# Side-chain swaps in a minibinder for a Cystobacterineae protein

An arginine on a β-strand stands out from this binding site, surrounded by acidic side chains, cysteines and a short valine-rich loop. The target is a carboxypeptidase regulatory-like domain-containing protein from Cystobacterineae, and the binder is a 91-residue helical miniprotein. All structures and outcomes here come from computer prediction, and none has been measured in an experiment.

Target sequence: MLRARQLLLLLGLAPLVSCDGGLRVNRQGDPCTEKLITLRVEVVNAQGTPVPDAIVTATHVVTGRTITGTTGDRGVTTAVNEDIGEGPVRLTATAGSKVSTPAEVAWTCDECHCHPEPTSVQLQLNP

Starting binder: MTPEEARKAFLNIYDQLLAFVRQNEIEPEKRRILMRMIRRFDRLLIKFVILYKKVEKKGYATEEEREEFRRKYNELIEKHKDIKRYIKENI

The binder meets the target through helices 1 and 2. Each mutant is built from the best design so far and compared with it.

## 1. R31->P

Binder R31, in helix 2, lies against target E34 and forms a salt bridge with it. With proline there, predicted affinity is much lower, and the swap is dropped. The mutant has no reliable placement on the target. Proline removes the charge and probably disturbs the helix, and these effects cannot be separated here.

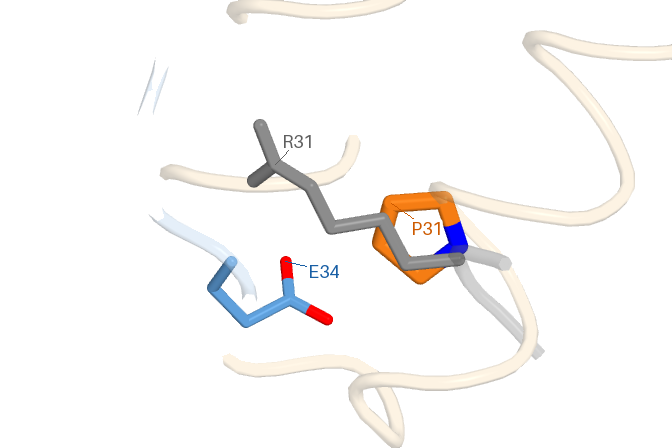
R31->P laid onto the earlier pose by target E34, with the old side chain gray, the new one orange and the target blue. Here and below, any dashes link polar atoms that lie close in one sampled model; the text counts only contacts that most of the models share.

## 2. K88->V

Binder K88 sits in helix 3 with no lasting target contact. The prediction is essentially level, so lysine stays. Valine makes no steady contact either. The binder shifts and its R31 loses target E34, suggesting that this salt bridge is dispensable.

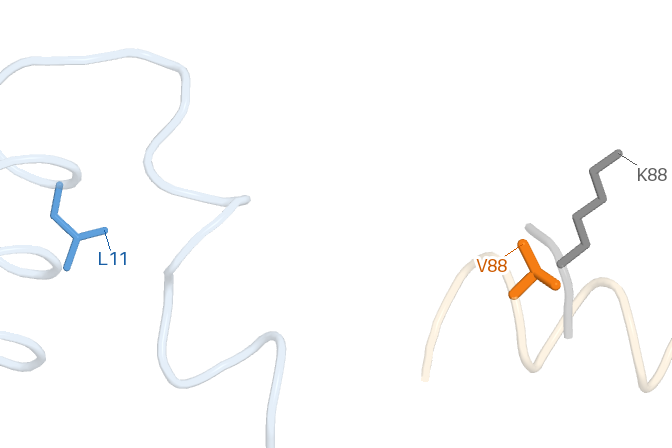
K88->V, shown with target L11.

## 3. L18->G

In helix 1, binder L18 rests against target D83. The glycine mutant is predicted to bind worse and is set aside. The contact disappears and the pose moves. Glycine has no side chain to fill the space, and it may also loosen the helix.

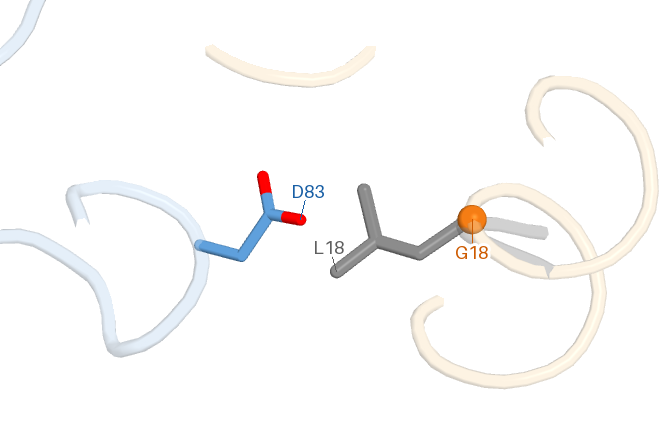
L18->G, shown with target D83.

## 4. Y14->K

Binder Y14, also in helix 1, packs against target R65 and hydrogen-bonds to the backbone of target D83. This swap comes out far behind in the prediction and is discarded. The binder adopts a different pose, with K14 near the like charge of R65. Losing the packing and the hydrogen bond, with nothing to offset the repulsion, is the likely cost.

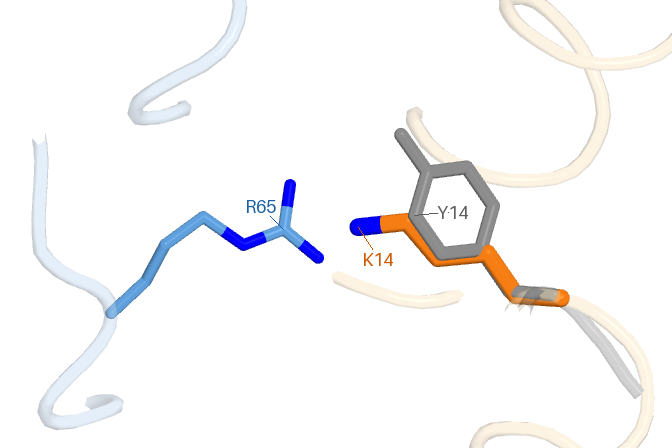
Y14->K by target R65, with the old binder laid onto the new pose.

## 5. Y14->R

Arginine now replaces the same tyrosine, the partner of target R65 and D83. Predicted affinity hardly changes, and tyrosine is retained. R14 also puts positive charge near R65, but unlike lysine it keeps the hydrogen bond to the D83 backbone. In the shifted pose, binder D15 gains a salt bridge with R65, while binder R32 loses its bridge to target D30. The preserved hydrogen bond and the new charge pair may explain why arginine is tolerated.

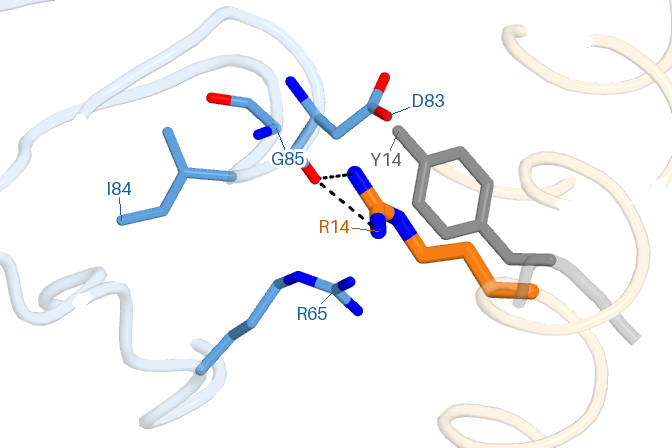
Y14->R, shown with target R65, D83, I84 and G85.

## 6. K84->I

Binder K84, in helix 3, has no consistent partner on the target. Isoleucine is expected to leave affinity about where it was, and is not kept. Although the pose shifts, the new side chain also stays out of the interface.

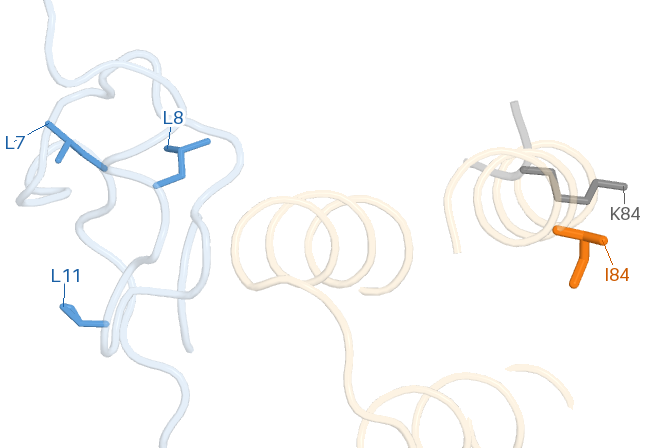
K84->I, shown with target L7, L8 and L11.

## 7. E29->L

Binder E29, in helix 2, sits near the like charge of target D30. The mutant ties in the prediction, so glutamate remains. Leucine has no steady contact, and binder R39 picks up a salt bridge with target E82 as the pose adjusts. The apparent repulsion probably costs little.

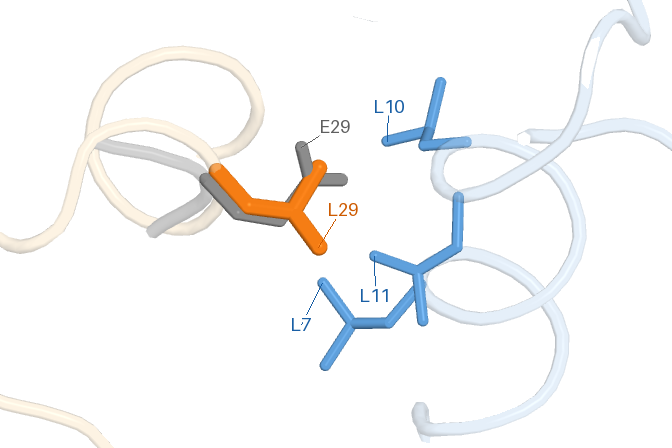
E29->L with target L7, L10 and L11, the old binder laid onto the new pose.

## 8. R43->W

In helix 2, binder R43 forms a salt bridge with target E86 and a hydrogen bond to the backbone of target C109. Tryptophan is expected to reduce affinity sharply and is rejected. It only grazes E86, and the shifted binder also loses the bridge from its R31 to target E34. A bulky neutral ring seems a poor substitute for a flexible cation at this acidic patch.

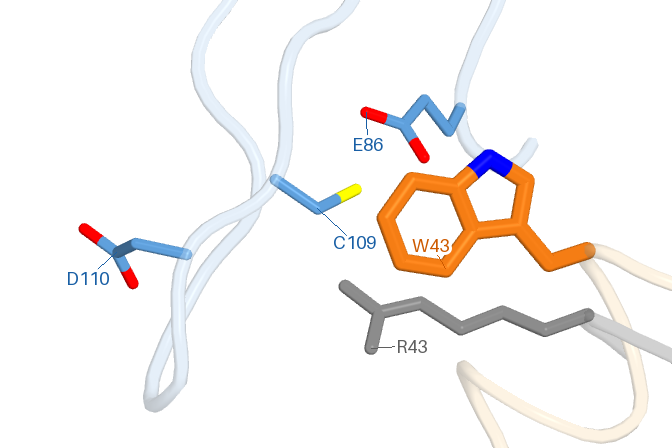
R43->W, shown with target E86, C109 and D110.

## 9. E27->L

Binder E27 lies in the loop before helix 2 and makes no steady contact. The mutant is predicted to bind about as well, and is not adopted. Leucine finds no partner either. Binder R31 again parts from target E34 without an evident penalty.

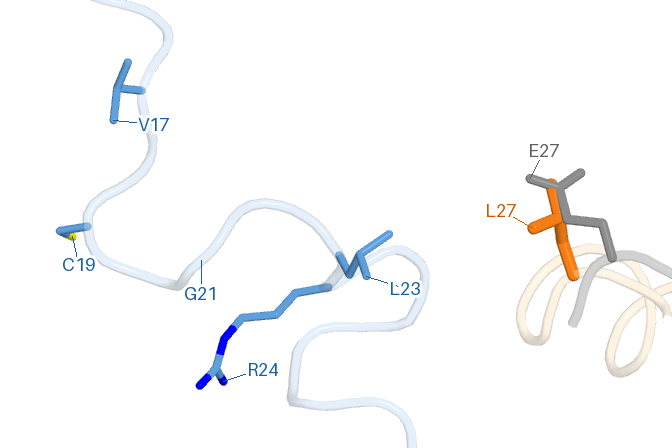
E27->L, shown with target V17, C19, G21, L23 and R24.

## 10. L11->P

Binder L11, in helix 1, packs against target T63. Predicted affinity is far lower with proline, so leucine stays. The T63 contact is gone, the pose shifts, and binder R31 loses target E34. Proline probably both distorts the helix and removes a well-fitted side chain.

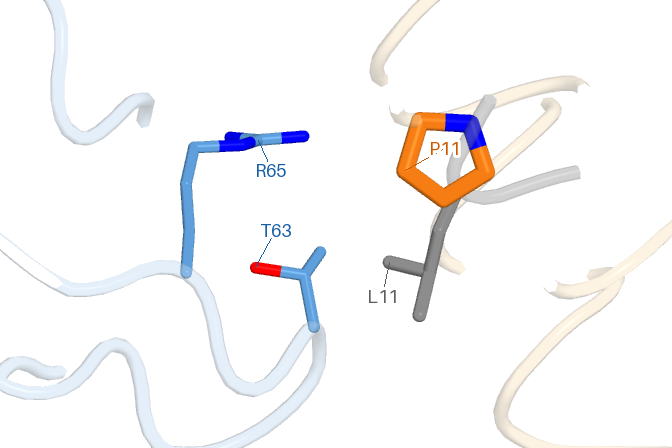
L11->P, shown with target T63 and R65.

## 11. I50->T

Binder I50, in helix 2, leans on target V62. Threonine comes out ahead in the prediction, and this mutant becomes the best design so far.

T50 only brushes V62, but the binder resettles. Its I46 now packs against target G85, and its R39 gains packing and a salt bridge with target E82. Binder R39 and R43 give up hydrogen bonds to the backbones of target E111 and C109, respectively. The smaller side chain may let the helix seat more favorably, since its own contact does not explain the gain.

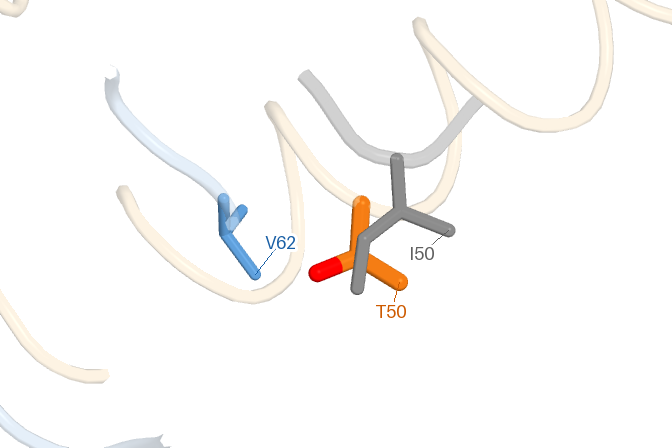
I50->T, shown with target V62.

## 12. D42->N

Binder D42, in helix 2, forms a salt bridge with target R65. On the T50 background, asparagine is predicted to bind much worse and is dropped. N42 makes only glancing contact with target G85 and E86. Binder D15 pairs with R65 instead, binder R39 trades target E82 for the E111 backbone, and binder R43 comes off target C109. Asparagine is nearly the size of aspartate, so the missing charge is the likeliest cause.

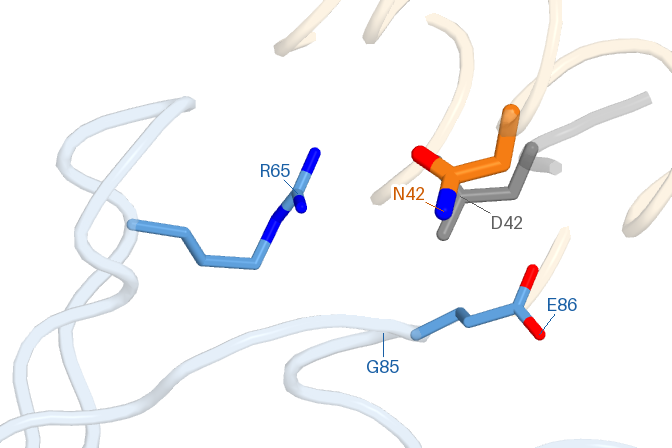
D42->N, shown with target R65, G85 and E86.

## 13. L18->I

This swap changes the branching of the binder leucine that rests on target D83. Predicted affinity is higher, and the design carrying both I18 and T50 becomes the best design so far.

Isoleucine still packs against D83. Binder R39 leaves target E82, hydrogen-bonds to the E111 backbone and packs against C112, while binder R43 loses its packing on target C109. Taken with the glycine result, this suggests that position 18 needs some bulk and that its shape tunes the pose.

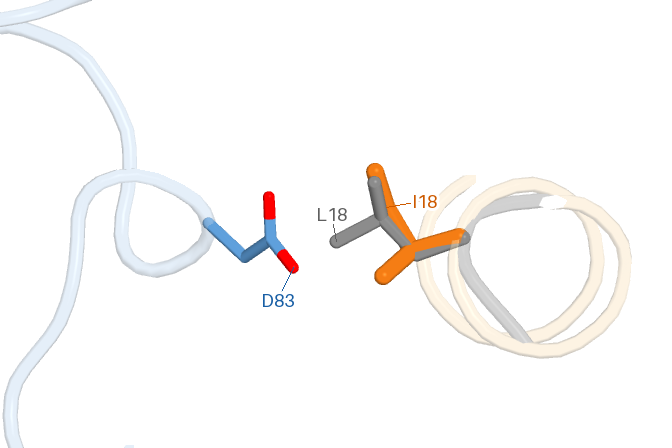
L18->I by target D83, with the old binder laid onto the new pose.

## 14. K30->Y

Binder K30 is in helix 2 but holds no steady contact with the target. Predicted affinity is much the same with tyrosine, and the swap is left out. The pose moves, yet the ring finds nothing to settle against.

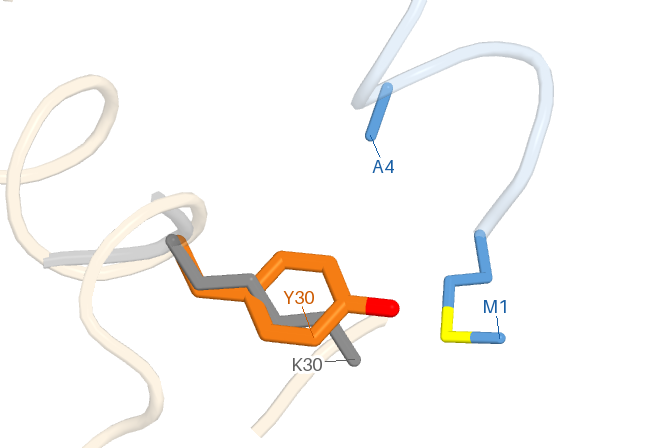
K30->Y with target M1 and A4, the old binder laid onto the new pose.

## 15. E27->K

This swap reverses the charge of binder E27, the loop residue without a target partner. The mutant comes out neither ahead nor behind in the prediction, so glutamate stays. Lysine, like leucine, makes no lasting contact, which probably explains the tolerance.

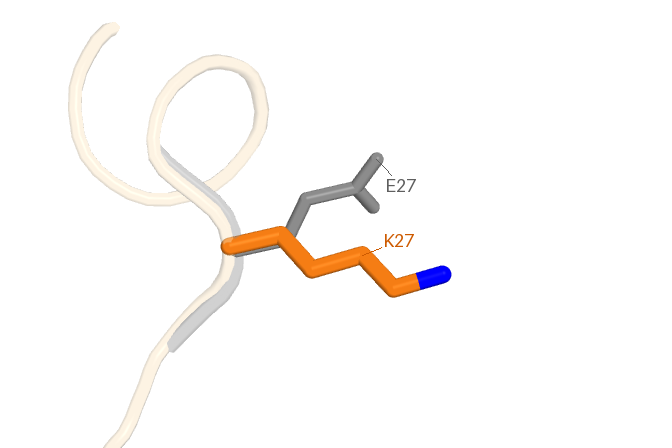
E27->K, with the old binder laid onto the new pose and no target residue near enough to draw.

## 16. L11->F

Phenylalanine replaces the binder leucine that packs against target T63. The swap is expected to reduce affinity greatly and is not kept. F11 still touches T63, but the pose shifts: binder R32 loses a salt bridge with target E34, and binder R39 comes off target C112. The larger ring may push the binder out of place. Together with proline, it points to a close fit for leucine.

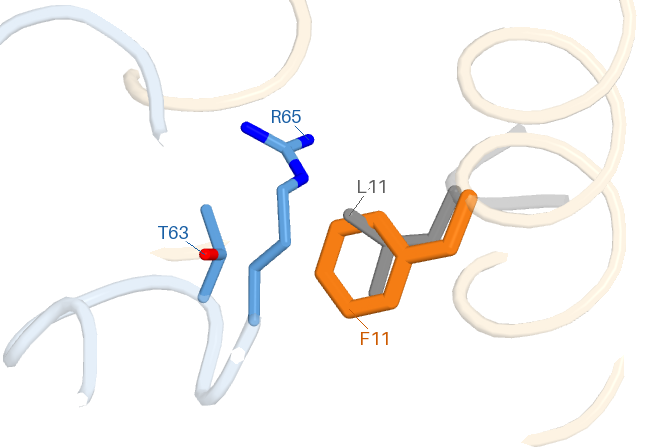
L11->F by target T63 and R65, with the old binder laid onto the new pose.

## The resulting design

The best design overall carries L18->I/I50->T. It is predicted to bind far better than the starting binder, with a confidently modelled interface.

Final binder: MTPEEARKAFLNIYDQLIAFVRQNEIEPEKRRILMRMIRRFDRLLIKFVTLYKKVEKKGYATEEEREEFRRKYNELIEKHKDIKRYIKENI

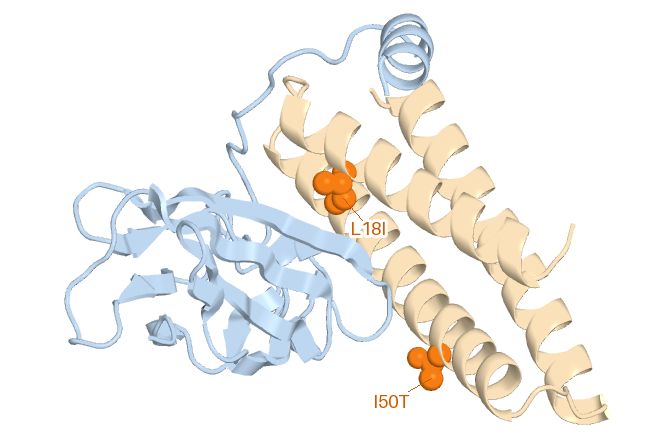
The whole final complex, with the target pale blue, the binder pale orange and the changed side chains as orange spheres.

## What the predictions favor

On binder helix 1, the predictions favor leucine at 11 against target T63 and isoleucine at 18 against target D83. Position 14 suits a side chain that can hydrogen-bond to the D83 backbone, either tyrosine or arginine. On helix 2, they favor a negative charge at 42 for target R65, arginine at 43 for target E86, and the smaller threonine over isoleucine at 50.

Other contacts in the final model are untested by swaps. Binder R22, R32 and R40 pair with target D83, E34 and E111, respectively, and binder R39 lies against target C109 and C112. Binder I46 and V49 pack on target V62, while binder K53 hydrogen-bonds to the backbone of V61 and V62.

The swaps to avoid are proline at binder 11 or 31, phenylalanine at 11, lysine at 14, glycine at 18, neutral asparagine at 42 and tryptophan at 43. Those tried at 27, 29, 30, 84 and 88 make little predicted difference. Overall, the predictions favor intact helices, complementary charges at target R65 and E86, and carefully sized side chains beside them.